The surface this nanobody covers is a patch of helices and loops on its target, a bacterial IrrE N-terminal-like domain-containing protein.

Target sequence: MNELKTKDALSSNQQIDEQKINEIVRKLERINLKFDNRIKGYGFSDPEEREIILNLKRHKGDINELLNTFWHEALHIIGYDEDETIKIASQIEKIPYARELAMKMIIKALIKKLSPGSEVYKLKNSNS

Starting nanobody: EVQLVESGGGLVQAGGSLRLSCVASGIQKGDPPRAWYRQPPGNERDWVATIPFYEVVPADSVKGRFTVSRDNAKNTLYLQMNSLEPEDTATYYCWDLSEQIWGQGTLVTVSS

Folding the sequences together gives this model.
Amino acid sequence: MNELKTKDALSSNQQIDEQKINEIVRKLERINLKFDNRIKGYGFSDPEEREIILNLKRHKGDINELLNTFWHEALHIIGYDEDETIKIASQIEKIPYARELAMKMIIKALIKKLSPGSEVYKLKNSNS
Amino acid sequence: EVQLVESGGGLVQAGGSLRLSCVASGIQKGDPPRAWYRQPPGNERDWVATIPFYEVVPADSVKGRFTVSRDNAKNTLYLQMNSLEPEDTATYYCWDLSEQIWGQGTLVTVSS
Repeated sequence: MNELKTKDALSSNQQIDEQKINEIVRKLERINLKFDNRIKGYGFSDPEEREIILNLKRHKGDINELLNTFWHEALHIIGYDEDETIKIASQIEKIPYARELAMKMIIKALIKKLSPGSEVYKLKNSNS
Repeated sequence: EVQLVESGGGLVQAGGSLRLSCVASGIQKGDPPRAWYRQPPGNERDWVATIPFYEVVPADSVKGRFTVSRDNAKNTLYLQMNSLEPEDTATYYCWDLSEQIWGQGTLVTVSS
């Protein structure tokens, strides 16, 4: 007797595949990703405003830590609670496909911040 | 405590080349995002190129003429400028996005 092994979409929360990652990323469409060294902690998210803020200085150029912070805040945006966020973020950040997608989103936001008229130019003369 | 010092600017003839350097001191471990900007005389700041981590993203206006590279052992960012035109005349600035600091700039003057 053959047991049919049919896997429905989203088999379990411990198995994150590209389909699940794409689903999460789609829900992040049109988020407002910002960078502000004045926030406490590594990151902040506001689901109502669909806003993620990253503290670049606190990460000290550590890309891996920045990607972890990004996924942590992103999962809060789409409605996961803290326990779910911790579990899922720790899995997602290790997946090469998810790292590439997060990196593309972060790079796009960095380029947008660096465009003409950004606050970056205005901060040159602060002496701090 | 990161400090950035640009150098390598000067007077060059149109069609010539120039290499700018940005030396960072007080660097913490990692590869923070960096960028080159320029400010032409009497104009606003203009983006030249960004090196977000380990990729280089040049502005369309300089793509193919300017090249950005990074020597992590020397903690130095380079801007190689080729086929220079009088419109490239500007003060060139290096920016560290993580520390949100930049240097005093280095003047490039391209004569016709």

The helices contribute target L56, K57, I63, M103, I107, L110, I111, K113 and L114, and the loops add N37, K60, G61, S115 and P116. Numbering runs sequentially along each chain, following no antibody scheme. All structures and binding effects here are computed, and only experiments could confirm them.

Each trial makes swaps in the template, the best design so far, and is compared with it. The binder's variable loops are called CDR1, CDR2 and CDR3.

## Trial 1: position 52

Would P52V in CDR2 help or hurt the interaction with the target?

Result: Help, and the predicted gain is large. The starting design has no reliable placement, whereas this variant settles with binder V52 against target I107, L110 and I111. Valine's branched, nonpolar side chain probably suits these greasy helix residues, and removing proline may also free the loop's backbone. This becomes the template.

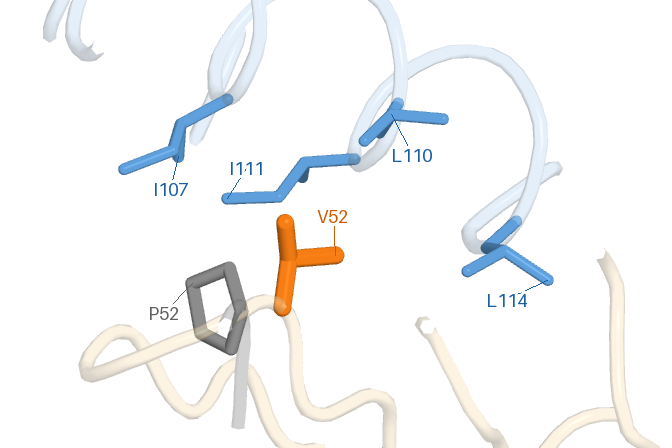
P52V near target I107, L110, I111 and L114, with the old side chain gray, the new one orange and target residues blue. Here and below, any dashes link polar atoms that lie close in one sampled model; the description keeps to bonds found in a majority of the models.

## Trial 2: position 30

Does G30D in CDR1 improve binding?

Result: No, it makes predicted binding much worse. Binder G30 only grazes target G61, yet with aspartate the complex cannot be placed reliably. So faint a contact does not explain the loss, though this template may need glycine's flexibility. The swap is dropped.

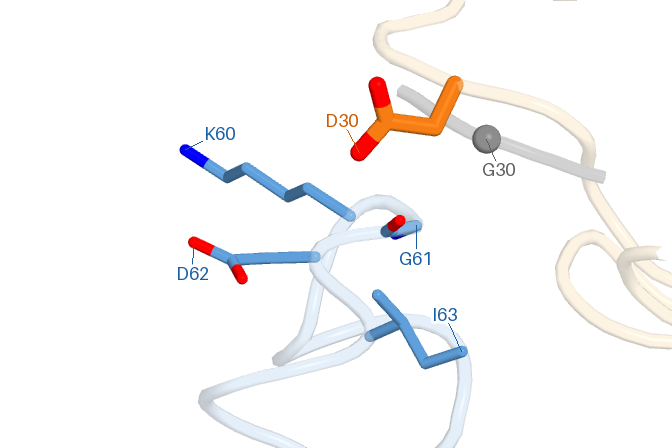
G30D beside target K60, G61, D62 and I63.

## Trial 3: positions 52, 55 and 57

Is the variant with V52K, E55R and V57I, all in CDR2, a stronger binder?

Result: No, it is predicted to be far weaker, with no dependable pose. In the template, all three binder residues lean on target I111, with V52 and E55 also reaching I107. Burying lysine's charge among these hydrocarbons is a plausible cause, but the swaps cannot be separated. The template stays.

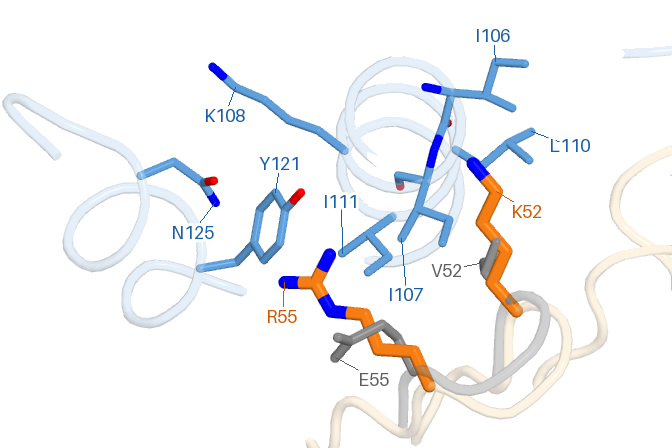
V52K and E55R laid onto the template's pose, near target I107, K108, L110 and I111.

## Trial 4: positions 98 to 100

Would S98V, E99Y and Q100E in CDR3 help or hurt?

Result: Help, with a clear predicted gain. Like the serine before it, binder V98 lies against target L56 and hydrogen-bonds through its backbone to target N37. Binder Y99 still rests on target K57, though the glutamate's salt bridge is gone, and binder E100 sits more fully against N37 than glutamine did. A backbone hydrogen bond between binder D31 and target G61 is lost.

Better nonpolar packing may outweigh those losses, since valine suits leucine and an aromatic ring can lie along lysine's hydrocarbon stem. No single swap can be credited, and all three enter the template.

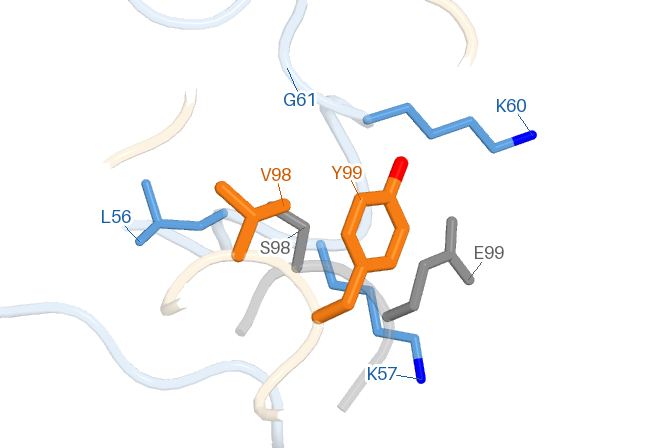
S98V and E99Y near target L56, K57, K60 and G61.

## Trial 5: position 30

Does G30D improve binding in this template?

Result: No, it is predicted to be roughly neutral. Binder G30 now has no lasting contact, and aspartate merely brushes target G61. The swap that was so costly in trial 2 is tolerated, perhaps because the new CDR3 makes the pose less reliant on CDR1. It is not kept.

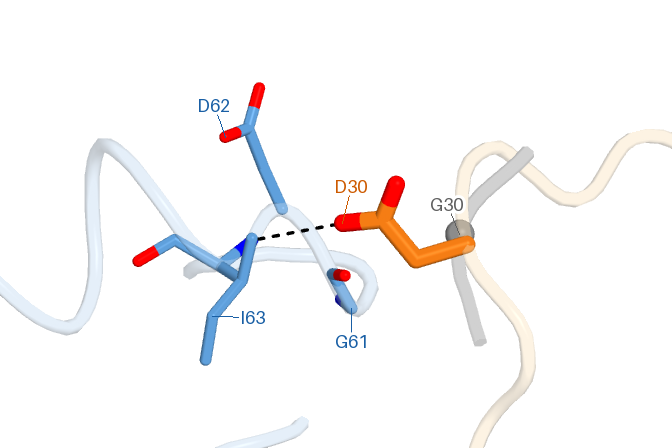
G30D near target G61, D62 and I63.

## Trial 6: positions 57, 98 and 100

Is the variant with V57R in CDR2, plus V98W and E100S in CDR3, a stronger binder?

Result: No, it is much weaker in the prediction. Binder R57 still meets target I111, W98 keeps valine's contacts while reaching target H59 and G61, and S100 hydrogen-bonds to target N37. But the binder shifts. Its W95 and L97 pick up target L114 and L110 respectively, while its T50 loses a hydrogen bond to the L114 backbone and its E55 leaves I111. The bulky tryptophan or the arginine may dislodge CDR2. The template is unchanged.

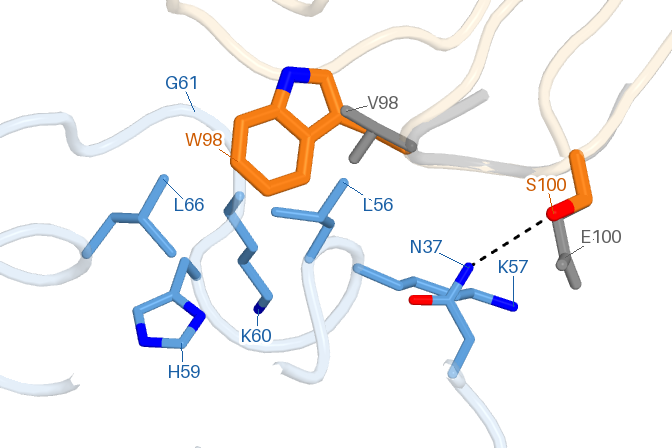
V98W and E100S near target N37, L56, H59 and G61.

## Trial 7: positions 52, 53 and 100

Would V52G and F53L in CDR2, with E100L in CDR3, help or hurt?

Result: Hurt, badly, by the prediction, and no convincing pose remains. Glycine removes the side chain that meets target I107, L110 and I111. Leucine replaces both the ring lying on target I63, M103 and I107 and the glutamate beside polar target N37. Losing the valine is a likely contributor, though it is not isolated. None is kept.

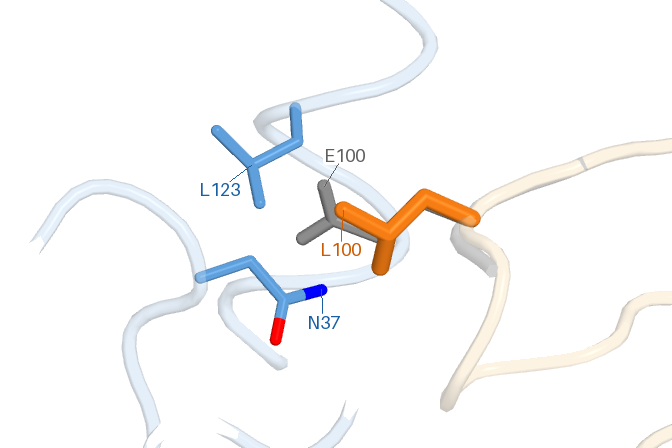
E100L laid onto the template's pose, near target N37 and L123.

## Trial 8: positions 28, 50 and 99

Do Q28H in CDR1, T50F in CDR2 and Y99E in CDR3 improve binding?

Result: No, they make modelled binding far worse. Binder F50 still touches target L114 but lacks the hydroxyl for threonine's hydrogen bond to that backbone. Framework W47 of the binder also loses its bond there and its contact with target S115, and binder P33 leaves target L110. Binder E99 only skims target K57, and H28 gives up a faint touch on target K60.

New contacts from binder K29 to target K60 and binder E100 to target N37 do not compensate. The ring may crowd the L114 region, and losing tyrosine may add to the cost. The template stands.

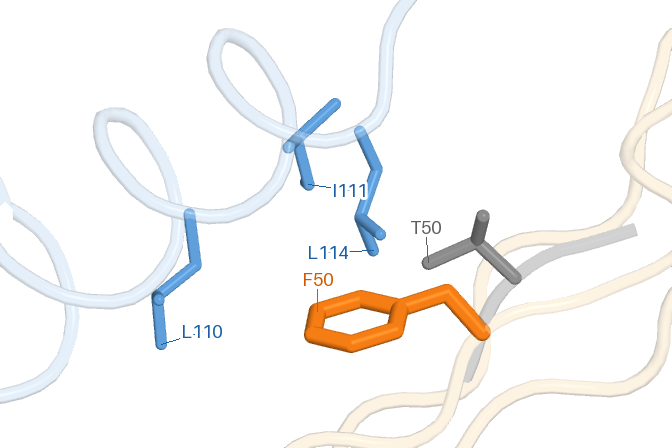
T50F beside target L110, I111 and L114.

## Trial 9: positions 53, 56 and 57

Is the CDR2 variant with F53G, V56L and V57K a stronger binder?

Result: No, it is expected to be far weaker. Glycine abandons the phenylalanine's packing on target I63, M103 and I107. Binder position 56 has no lasting contact either way, and the new lysine stays on target I111. The pose moves, bringing binder V52 onto target M103, while binder W47 and T50 lose their hydrogen bonds to the target L114 backbone. Emptying position 53 may let the loop slide. These swaps are discarded.

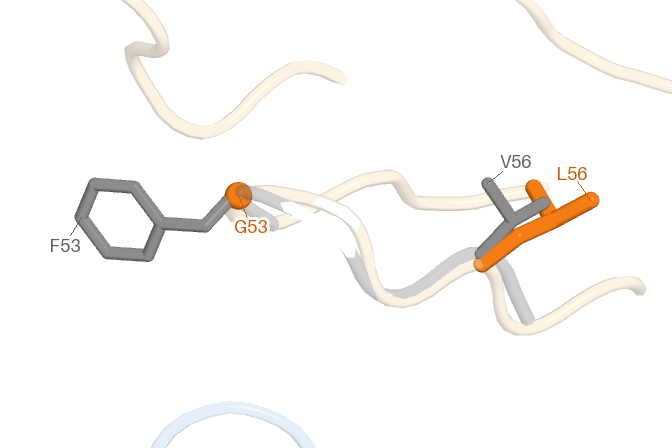
F53G and V56L, with the old binder laid onto the new pose and no target residue near enough to draw.

## Trial 10: positions 29 to 31

Would K29S, G30D and D31L in CDR1 help or hurt?

Result: Help; predicted binding clearly improves. None of the old residues holds a lasting contact. Now binder D30 forms a backbone-to-backbone hydrogen bond with target G61 and rests against target I63, while S29 brushes target K60 and G61. Binder L31 stays clear of the target, and binder Y54 leaves target I107.

G30D alone was neutral in this same template, so the gain appears to need one or both neighbouring swaps, perhaps to reshape the loop. All three are carried forward.

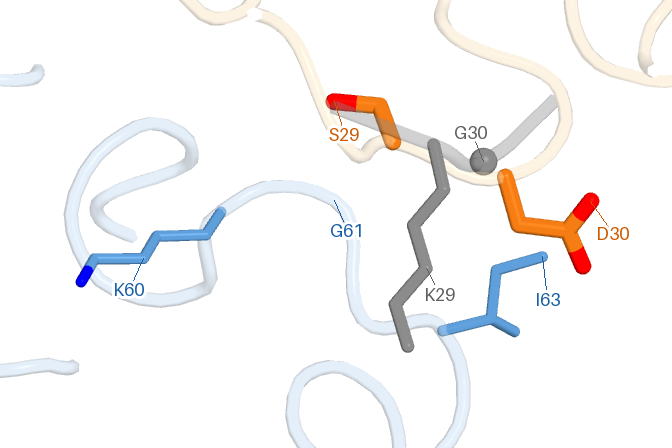
G30D and K29S near target K60, G61 and I63.

## Trial 11: positions 28, 53 and 55

Do Q28S in CDR1, with F53N and E55V in CDR2, improve binding?

Result: No, the computed effect is roughly neutral. Binder N53 keeps target I107 but loses I63 and M103. Binder V55 meets target I111 as glutamate did, S28 still grazes target K60, and binder E100 gains a hydrogen bond to target N37. Either the ring is dispensable or the other changes offset its loss. The template is retained.

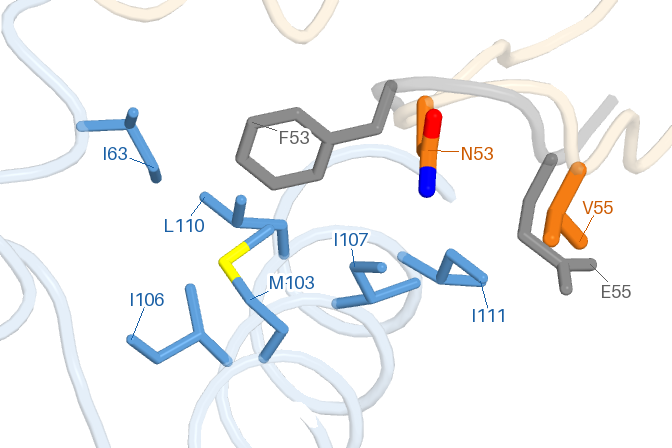
F53N and E55V near target I63, M103, I107 and I111.

## Trial 12: positions 29, 30 and 53

Is the variant with S29N and D30E in CDR1, plus F53M in CDR2, a stronger binder?

Result: No, it is predicted to bind about as well. Binder E30 loses aspartate's hold on target G61 and I63, but N29 settles against G61, possibly compensating. Binder M53, flexible and nonpolar, keeps target M103 and I107 without reaching I63. Nothing is carried forward.

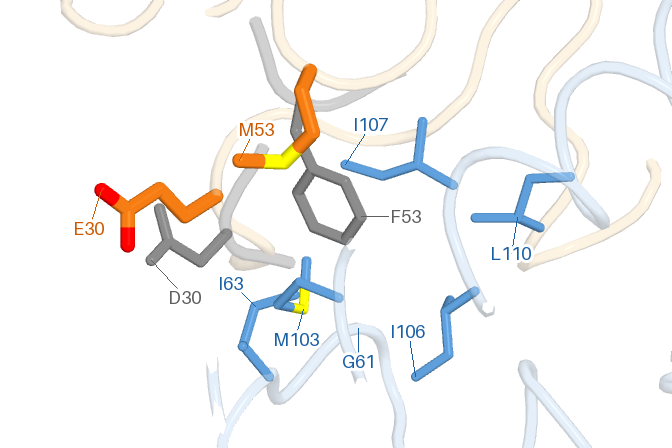
F53M and D30E near target G61, I63, M103 and I107.

## Trial 13: positions 28, 29 and 53

Would Q28R and S29G in CDR1, with F53M in CDR2, help or hurt?

Result: Neither, really, according to the prediction. Binder R28 grazes target G61 as well as K60, G29 loses serine's light touch on both, and M53 again covers target M103 and I107. Methionine seems an adequate stand-in, and positions 28 and 29 look peripheral. The template stays.

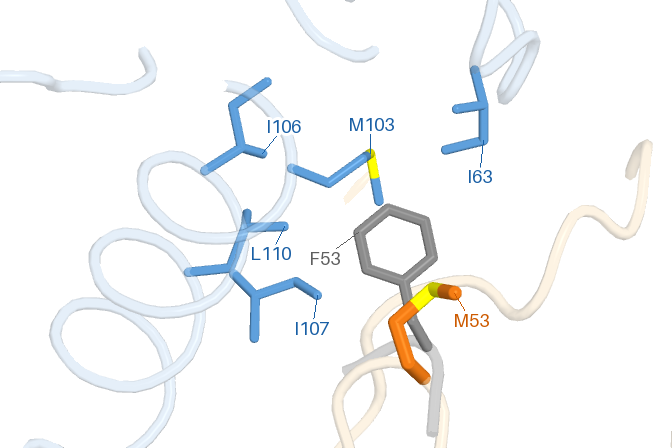
F53M near target I63, M103 and I107.

## Trial 14: positions 29, 34 and 57

Do S29H and R34M in CDR1, with V57K in CDR2, improve binding?

Result: No, predicted binding falls sharply. Binder H29 rests on target K60, M34 grazes target L114 as arginine did, and the new lysine keeps valine's contact with target I111. Binder Y37 gains a hydrogen bond to the L114 backbone, while binder T50 loses one to target S115. These modest changes explain little, although a positive charge at binder position 57 also accompanies the losses in trials 6 and 9. The variant is set aside.

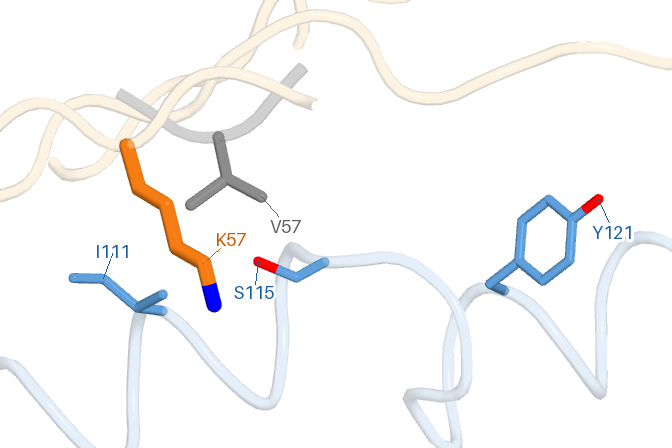
V57K near target I111, S115 and Y121.

## Trial 15: positions 34, 53 and 99

Is the variant with R34K in CDR1, F53I in CDR2 and Y99M in CDR3 a stronger binder?

Result: No, it is modelled as much weaker. Binder K34 loses a faint contact with target L114, I53 loses target I63, and M99 scarcely reaches target K57. New hydrogen bonds from binder S29 to the target G61 backbone and binder E100 to target N37 do not rescue it. Since M53 also lacks the I63 contact in neutral variants, suspicion falls more on losing tyrosine or arginine, or on isoleucine's branched shape. The template holds.

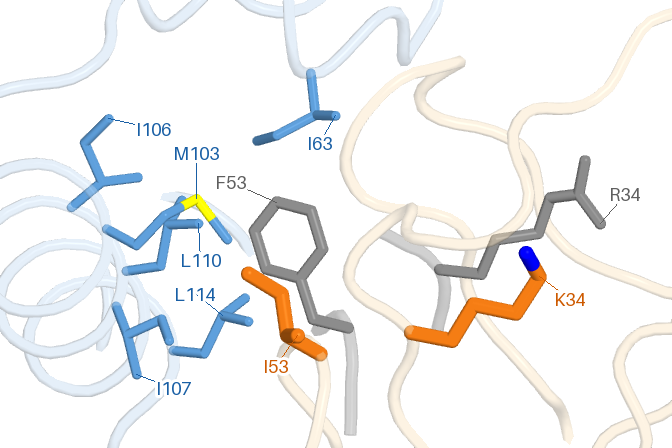
F53I and R34K near target I63, M103, I107 and L114.

## Trial 16: positions 35, 52 and 98

Would A35W in CDR1, V52M in CDR2 and V98Q in CDR3 help or hurt?

Result: Hurt, with a large predicted loss and no trustworthy pose. In the template, binder A35 just reaches target L114, V52 nestles against target I107, L110 and I111, and V98 lies on target L56. Every replacement is larger, so crowding is plausible, and glutamine also brings a polar group toward leucine. All are dropped.

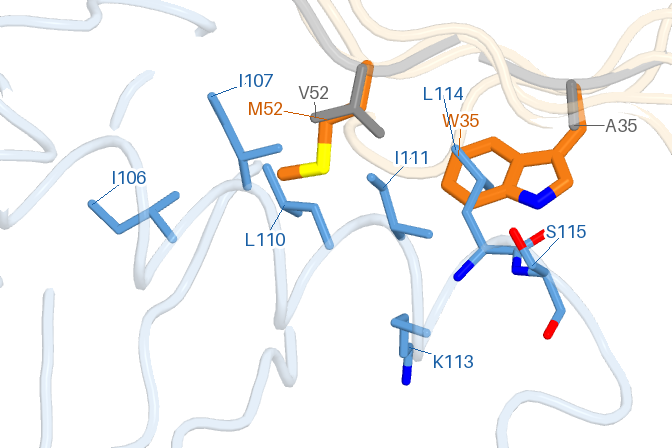
V52M and A35W laid onto the template's pose, near target I107, L110, I111 and L114.

## Trial 17: positions 50, 97 and 99

Do T50L in CDR2, with L97M and Y99K in CDR3, improve binding?

Result: No, they make predicted binding much worse. Binder L50 spreads over target L110, I111 and L114 but loses threonine's hydrogen bonds to L114 and S115. Binder M97 keeps L114 and trades target L56 and K113 for L110. Binder K99 leaves target K57, perhaps repelled by the like charge.

The pose shifts: binder Y37 gains target L114 and Y121, while binder W47 leaves target S115 and P116 and binder V52 leaves I111. The added packing apparently cannot replace what is lost, and the template remains.

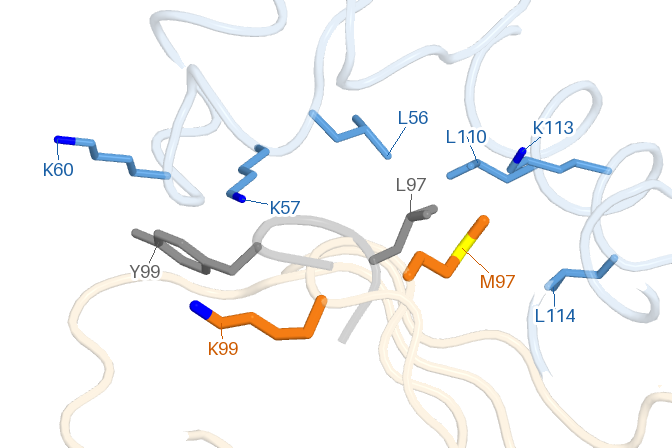
L97M and Y99K near target L56, K57, L110, K113 and L114.

## What the target wants

The best design is that of trial 10, carrying K29S, G30D, D31L, P52V, S98V, E99Y and Q100E. It is predicted to bind far better than the start, though its modelled interface is only moderately certain.

Final nanobody: EVQLVESGGGLVQAGGSLRLSCVASGIQSDLPPRAWYRQPPGNERDWVATIVFYEVVPADSVKGRFTVSRDNAKNTLYLQMNSLEPEDTATYYCWDLVYEIWGQGTLVTVSS

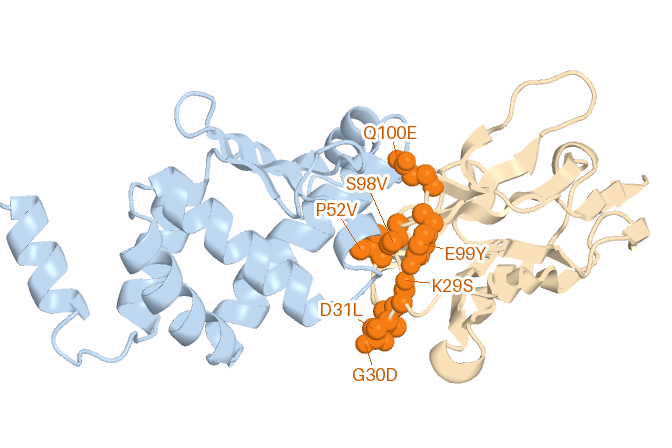
The final complex, with the target pale blue, the binder pale orange and side chains that differ from the start as orange spheres.

The predictions favor a compact nonpolar residue at binder position 52, against target I107, L110 and I111; valine there is the only gain traced to a single swap. Beside it, binder F53 covers target I63, M103 and I107, though methionine and asparagine appear in neutral variants. Binder E55 and V57 lie on target I111. Position 50 seems to need a small hydrogen-bonding side chain, such as threonine, for target L114 and S115, with binder W47 against S115 and P116.

In CDR3, the predictions favor nonpolar L97 and V98 on target L56, aromatic Y99 along target K57, and polar E100 beside target N37. In CDR1, binder D30 meets target G61 through its backbone, but appears useful only with suitable neighbours.

Though the evidence comes from combined swaps, the predictions argue against positive charge at binder positions 52 and 57, glycine at 52 or 53, larger hydrophobic residues at 50, bulk at 35 or 98, and giving up Y99. Extra contacts are a poor bargain when they come with a shifted pose and lost hydrogen bonds to the target L114 backbone.